Mutations in a minibinder against Vibrio alpha-ribazole phosphatase

The target is alpha-ribazole phosphatase from Vibrio.

Target sequence: MSVNIYLIRHGKTLGAAALNGRTDVEVAKKTQQEICQKLLEQYEFTQVVSSPLSRCWELGKLLHQTKPSLSLQSVAAFQELDFGRYDGVPYDELGENWRDLEAFWQAPEKVTLPGAEPLSLGFARVQLAWQQLVLGCQTDTALIAHGGTIRFILADVLGVNWANPKWYSTLEIANQSVTHIEINRYQGETFFKVKTIGARL

Starting binder sequence: MSEREREKEELIRELMRLYNRFFRNGRDNEEDKREILRVAERLYDLFKYDDGEAVRVYNFSVQLVVFGAGDMF

Co-folded model of the target and the binder:
């Protein structure tokens, strides 16, 4: 009748603070173990869906290794935005390039960083993948993803304008947090209930 | 470029150097926060009536150091 989907933002990444999209930065193994243990202690799910990026996928693999009854799959469309030329560049090396980042930050729906994925295309791919997951999902699911992708999913579920820059600047989705969406199906219609947003594990 | 525009560019360049330092120091250094706000406020006070970039950069600085913004993705 109801299906629970738990959106998990990956743990804090190693290395210098940077705008990490497609750059395959990692989370410390000890942190992954702590997240894995807390998830299995606090939540019930039988399916794991993950971004293929290591910071998500390594957690998904660890969950499956710890509890082999969990199914595990990777969905490329749940990757974070590609930030192009700025992807993975440490903030403390930006210098005058901060001007480009500030412009993007203030209007991410209008400003695309050089070589980057436009926000609209990121939203469209995540929305499609989310809708496919919702259509096919029969059991409680953990979805391991990123700050941007979780915000896109929430915008779709809540009917929020994804192109409003305040959605990104005011909504906090902390590392190692859980957002809980309940799906109910009735007479061919899907109904959502957002039960928790960004609860730290 | 004009003397006024040169002054704006120097203030913005100083802010960008301070942003680098702020992140290098782990975003928690109170002196870094105070220096960023001081330079940003000076930029705002000098240019707020005729320079939209100055207003945006000021707002960005406040969001960055007061509200901890910069983790949108």
């Amino acid at each position: 009748m109801s299906v629970n989907i738990y959106l998990i933002r990956h743990g804090k990444t190693l290395g210098a603070a940077a705008l990490n999209g497609r750059t395959d930065v990692e989370v410390a193994k000890k942190t992954q173990q702590e997240i894995c243990q807390k998830l299995l202690e606090q939540y019930e799910f039988t399916q794991v869906v993950s971004s293929p990026l290591s910071r998500c996928w390594e957690l998904g693999k660890l969950l499956h290794q710890t509890k082999p009854s969990l199914s595990l799959q990777s969905v490329a469309a749940f990757q974070e935005l590609d930030f192009g030329r700025y992807d993975g560049v440490p903030y403390d090396e930006l210098g005058e390039n901060w001007r480009d980042l500030e412009a993007f930050w203030q209007a991410p729906e209008k400003v695309t960083l050089p070589g980057a994925e436009p926000l609209s295309l990121g939203f469209a791919r995540v929305q499609l993948a989310w809708q496919q997951l919702v259509l096919g999902c029969q059991t409680d699911t953990a979805l391991i993803a990123h700050g941007g992708t979780i915000r896109f999913i929430l915008a779709d579920v809540l009917g929020v304008n994804w192109a409003n820059p305040k959605w990104y600047s005011t909504l906090e989705i902390a590392n190692q947090s859980v957002t809980h969406i309940e799906i109910n199906r009735y007479q061919g219609e899907t109904f959502f209930k957002v039960k928790t947003i960004g609860a730290r594990l | 470029m004009s003397e006024r525009e040169r002054e704006k560019e120097e203030l913005i360049r100083e802010l960008m150097r301070l942003y680098n330092r702020f992140f290098r120091n782990g975003r928690d250094n109170e002196e870094d926060k105070r220096e960023i706000l001081r330079v940003a406020e000076r930029l705002y006070d000098l240019f707020k009536y005729d320079d939209g970039e100055a207003v945006r950069v000021y707002n960005f600085s406040v969001q960055l150091v007061v509200f901890g913004a910069g983790d949108m993705f």

All structures and binding effects described here are computed, not measured.

1. The first design carries Q63S, in helix 3, and is predicted to bind about as well as its parent, the starting binder. Gln63 only grazes target Gln106, and the shorter serine makes no lasting contact, so there appears to be little to lose. The parent is kept.

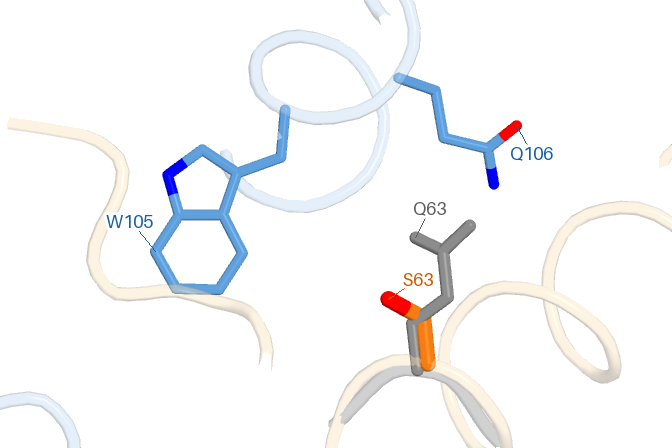
Q63S beside target Trp105 and Gln106, with the old side chain in gray, the new one in orange and target residues in blue. The close-ups each come from a single predicted structure, whose polar contacts are dashed; the description keeps to bonds found in a majority of the models.

2. N20H, in helix 1, is predicted to bind far worse and is discarded. Asn20 rests against target Asp92 and hydrogen bonds to Trp98 and to the backbone of Asp92 and Gly95. The histidine design cannot be placed reliably on the target, so crowding by the larger ring is only a conjecture.

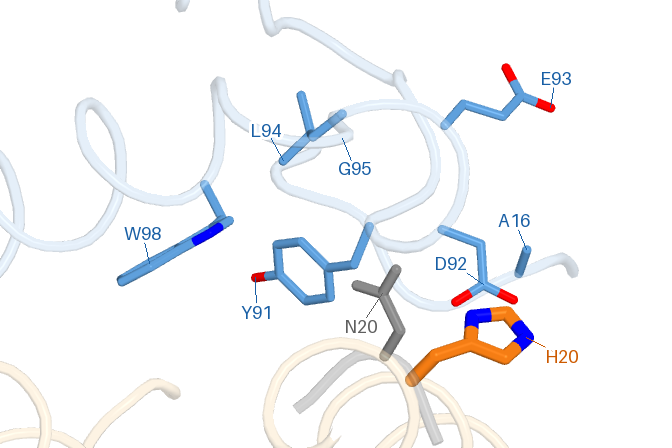
N20H among target Tyr91, Asp92, Gly95 and Trp98.

3. N59E, in helix 3, is computed to be neutral. Asparagine and glutamate alike merely brush target Gln106, and the added charge finds no partner. The parent stays.

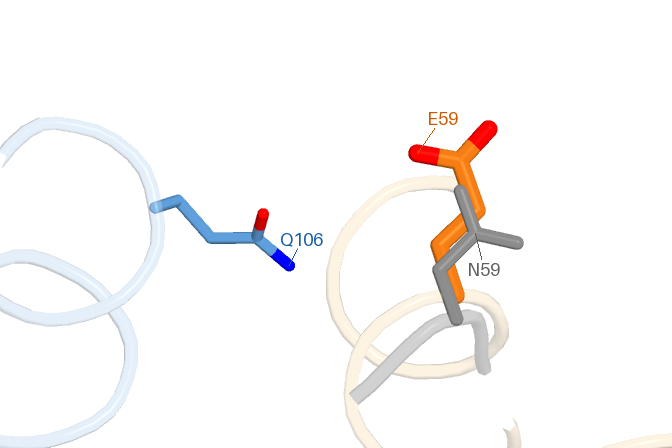
N59E next to target Gln106.

4. With N20T, the design is predicted to bind worse, and Asn20 is retained. Threonine still lies against target Asp92 but makes none of asparagine's hydrogen bonds. That loss may matter, or a side chain branching close to the backbone may fit poorly here.

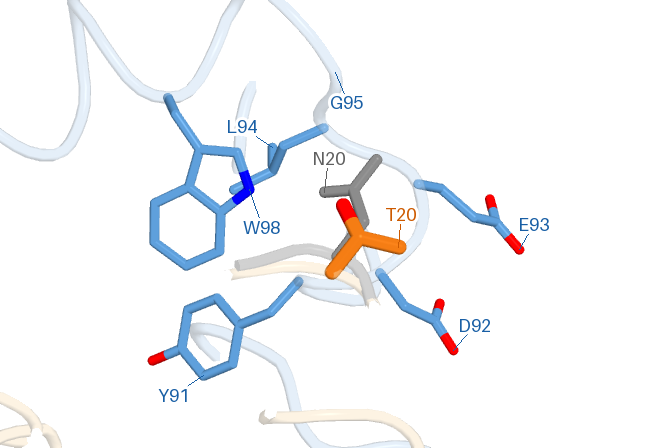
N20T with target Asp92, Gly95 and Trp98.

5. G70S, in the binder's C-terminal loop, leaves predicted binding about the same. Gly70 skims target Tyr91 and Trp105, whereas Ser70 settles against Tyr91 and hydrogen bonds to it through its own backbone. Binder Phe73 meanwhile loses contact with target Gly148, possibly offsetting the gain. The mutation is not adopted.

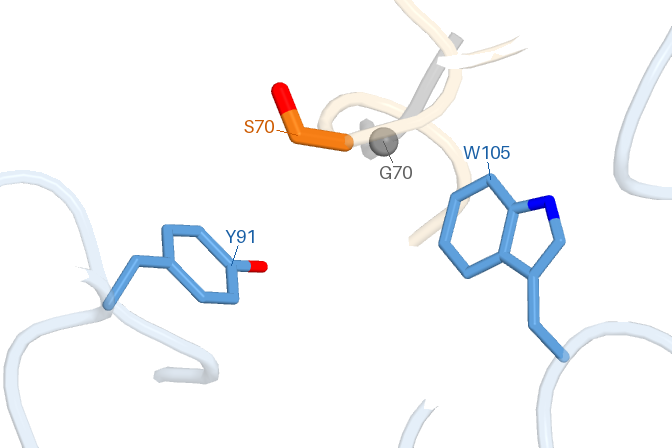
G70S near target Tyr91 and Trp105.

6. M16F, in helix 1, is computed to be favorable, and this design becomes the parent. Both side chains pack against target Gly95, Glu96, Trp98 and Arg99. Since the partners are unchanged, the gain probably lies in the fit: a broad, rigid ring can cover this surface while giving up less conformational freedom than methionine.

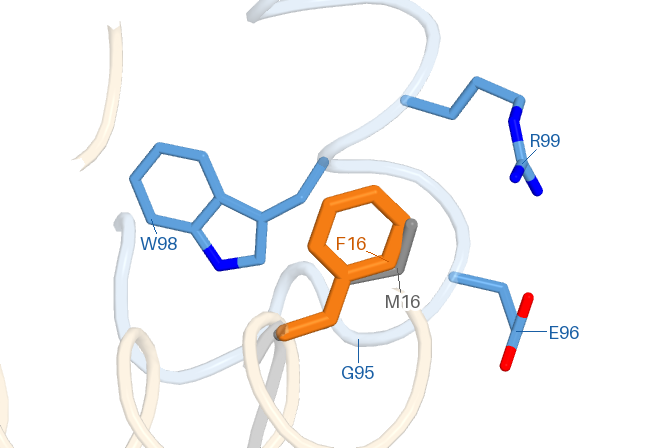
M16F against target Gly95, Glu96, Trp98 and Arg99.

7. The loop mutation M72A makes no appreciable difference to predicted binding and is not kept. Met72 contacts target Trp105, Tyr168 and Ser169, and its backbone hydrogen bonds to Arg151. Alanine keeps the Tyr168 and Arg151 interactions and adds a backbone-to-backbone hydrogen bond with target Gly148. Nearby, binder Asp71 trades its salt bridge with target Arg9 for a backbone hydrogen bond, and binder Phe73 reaches target Glu80. These adjustments may compensate for the lost packing.

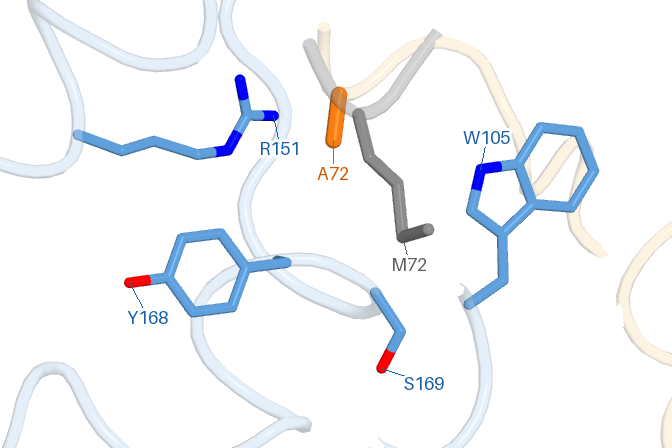
M72A with target Trp105, Arg151, Tyr168 and Ser169.

8. The N20G design is predicted to bind better and becomes the parent. Glycine gives up the hydrogen bonds to target Gly95 and Trp98 and only lightly touches Tyr91, Asp92 and Trp98. Binder Arg24 loses its packing and hydrogen bond with target Asp92, and binder Glu9 nears the like-charged target Glu96. In return, binder Phe23 reaches target Trp105, and the backbone of binder Asp71 bonds to target Arg151. Given the histidine and threonine results, space seems to matter more than hydrogen bonding here, and removing the side chain may let the helix seat better.

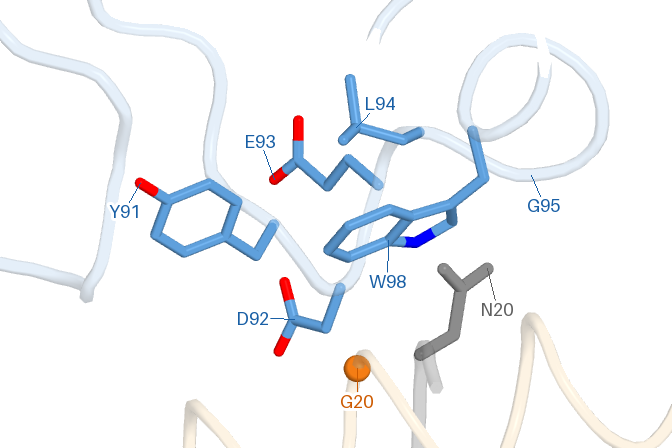
N20G facing target Tyr91, Asp92, Gly95 and Trp98.

9. F23V, in helix 1, is computed to be strongly unfavorable and is dropped. Phe23 lies against the target aromatics Tyr91, Trp98 and Trp105. Valine keeps Tyr91 and picks up target Ala17 but loses both tryptophans, suggesting that it is too short to span this patch.

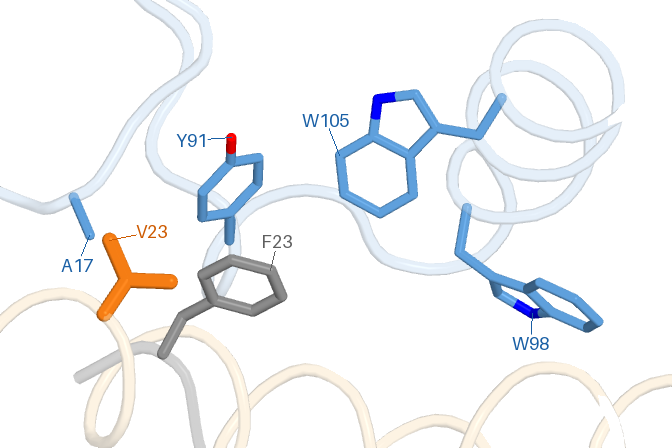
F23V among target Ala17, Tyr91, Trp98 and Trp105.

10. The helix 3 pair E53Q/F60Y is predicted to bind far worse, so the parent stands. In the parent, Glu53 forms a salt bridge with target Arg99, and Phe60 contacts target Trp98, Glu102 and Trp105. No dependable bound structure emerges for the mutant. Removing the charge or pushing a hydroxyl into a packed site could each be costly, but their effects cannot be separated.

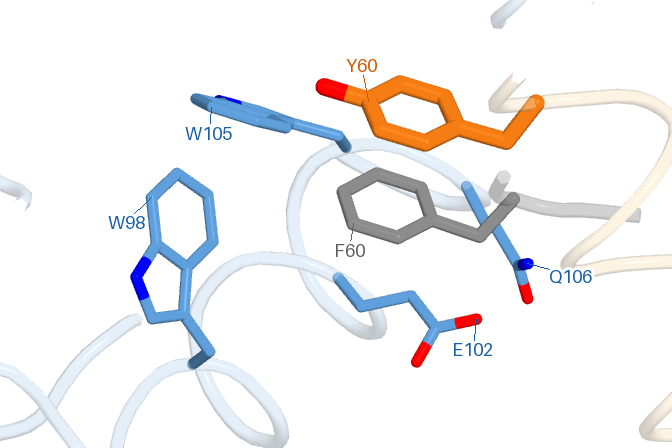
F60Y beside target Trp98, Glu102, Trp105 and Gln106.

11. Y49D/V57L is computed to be favorable, and both mutations pass into the new parent. Binder position 49, in a loop, has no persistent target contact as either tyrosine or aspartate. In helix 3, Val57 has none either, but the longer leucine reaches target Glu102. This added packing is a plausible cause, although neither mutation is tested alone.

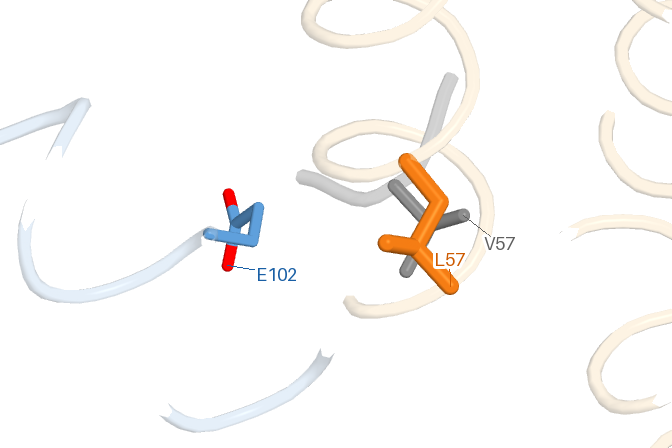
V57L next to target Glu102.

12. With L64I/M72A, predicted binding is essentially unchanged, and neither mutation is carried forward. Leu64, in helix 3, touches target Trp105, a contact that isoleucine loses. Ala72 also gives up Trp105, along with Ser169, but lies against target Arg151 and Tyr168 and bonds to the Gly148 backbone. The backbone hydrogen bond of binder Asp71 moves from target Arg151 to Arg9. Gains and losses appear to balance.

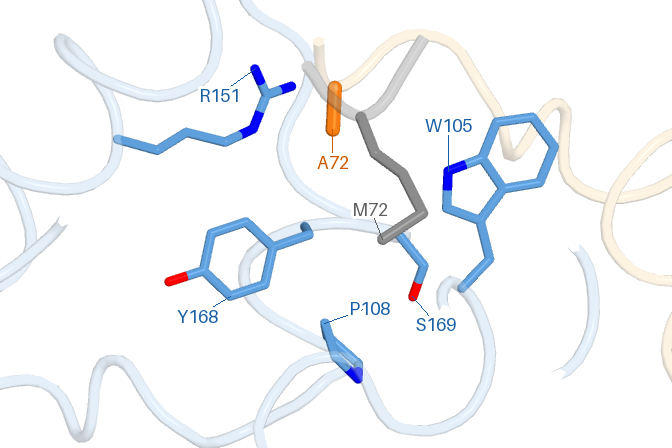
M72A among target Trp105, Pro108, Arg151, Tyr168 and Ser169.

13. M72A alone, on the current parent, is again computed to be neutral, and Met72 stays. The loop contacts shift much as in the preceding design, and binder Phe73 also loses target Leu119. Together, these designs suggest that the methionine side chain is dispensable and that L64I has little effect.

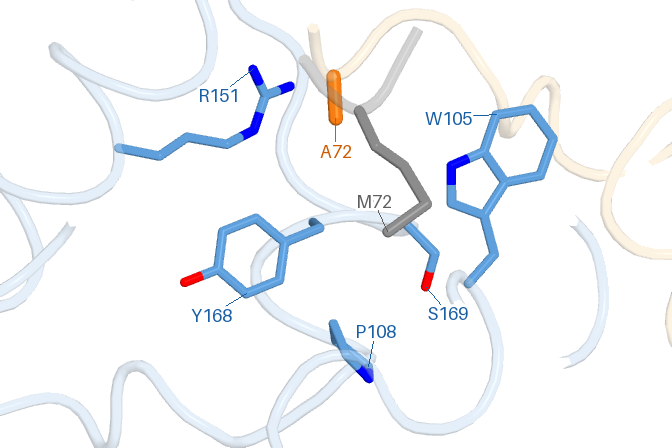
M72A as a single mutation, with target Trp105, Pro108, Arg151, Tyr168 and Ser169.

14. R56G/F60E, in helix 3, is predicted to bind far worse and is set aside. Arg56 has only glancing contact with target Glu102 and Gln106, while Phe60 sits against Trp98, Glu102 and Trp105. The mutant's placement is too uncertain to interpret. Glutamate would replace aromatic packing with a negative charge near target Glu102, and glycine could loosen the helix, so either may contribute.

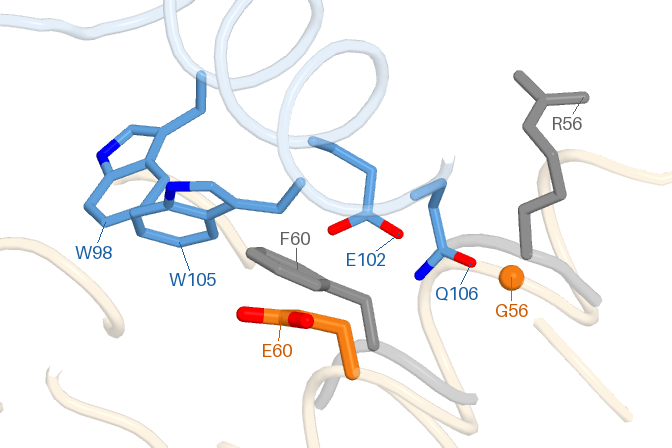
R56G/F60E with target Trp98, Glu102, Trp105 and Gln106.

15. F23W is computed to be unfavorable, and the parent keeps Phe23. Tryptophan meets the same target residues, Tyr91, Trp98 and Trp105, and binder Phe16 gains contact with target Gly95. The contacts do not explain the decline, though the larger ring may fit less comfortably.

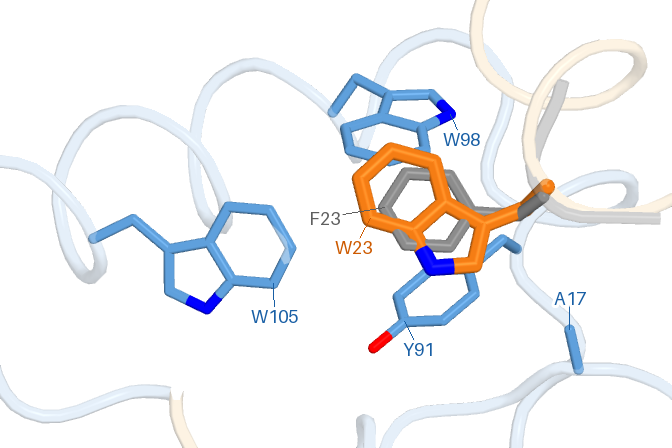
F23W among target Ala17, Tyr91, Trp98 and Trp105.

16. The F16A design is predicted to bind far worse and is not retained. Phe16 covers target Glu96, Trp98 and Arg99, whereas alanine touches only Gly95 and Trp98. Binder Ile12 gains contact with target Arg99, and binder Glu9 is no longer close to target Glu96, but this apparently does not compensate. As with M16F, the result suggests that this site rewards a broad nonpolar side chain.

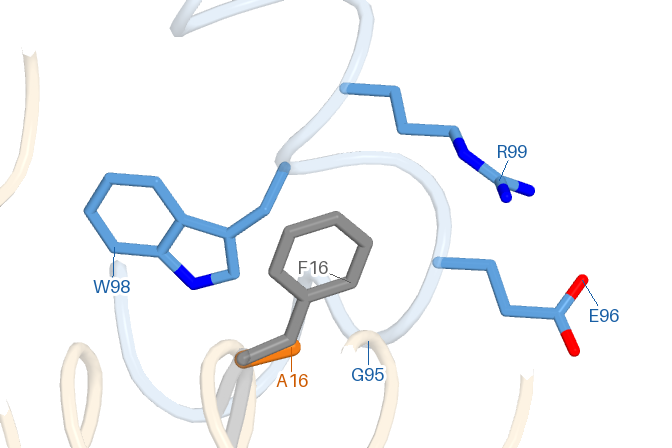
F16A against target Gly95, Glu96, Trp98 and Arg99.

The best design overall is design 11, which carries M16F/N20G/Y49D/V57L and is predicted to bind far better than the starting binder, with a confidently modelled interface.

Final binder sequence: MSEREREKEELIRELFRLYGRFFRNGRDNEEDKREILRVAERLYDLFKDDDGEAVRLYNFSVQLVVFGAGDMF

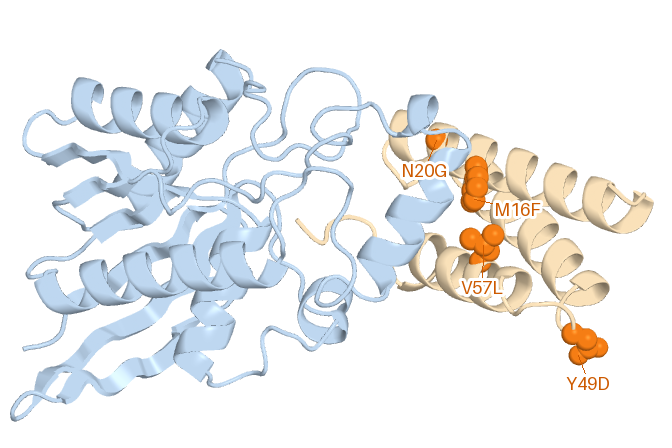
The final complex, with the target in pale blue, the binder in pale orange and side chains that differ from the start as orange spheres.

The predictions favor a binder that covers the target's Tyr91, Trp98 and Trp105 with aromatic rings. Phenylalanine is the best residue tried at binder positions 16 and 23, with glycine between them at 20. Binder Tyr19 and Phe60 share this surface, although Phe60 is changed only in double mutants. Leucine at 57, favored together with aspartate at 49, extends the packing to target Glu102.

Around this core, the modelled salt bridges join binder Glu9 and Glu53 to target Arg99, binder Arg24 to target Asp92, and binder Asp71 to target Arg9. Binder Phe73 sits among target Leu81, Phe83, Phe104, Leu119 and Tyr168. These charges and this ring look worth preserving, though none is tested alone. Binder positions 59, 63, 64, 70 and 72 tolerate the substitutions tried without predicted gain. The predictions disfavor alanine at 16, histidine or threonine at 20, valine or tryptophan at 23, and the pairs E53Q/F60Y and R56G/F60E.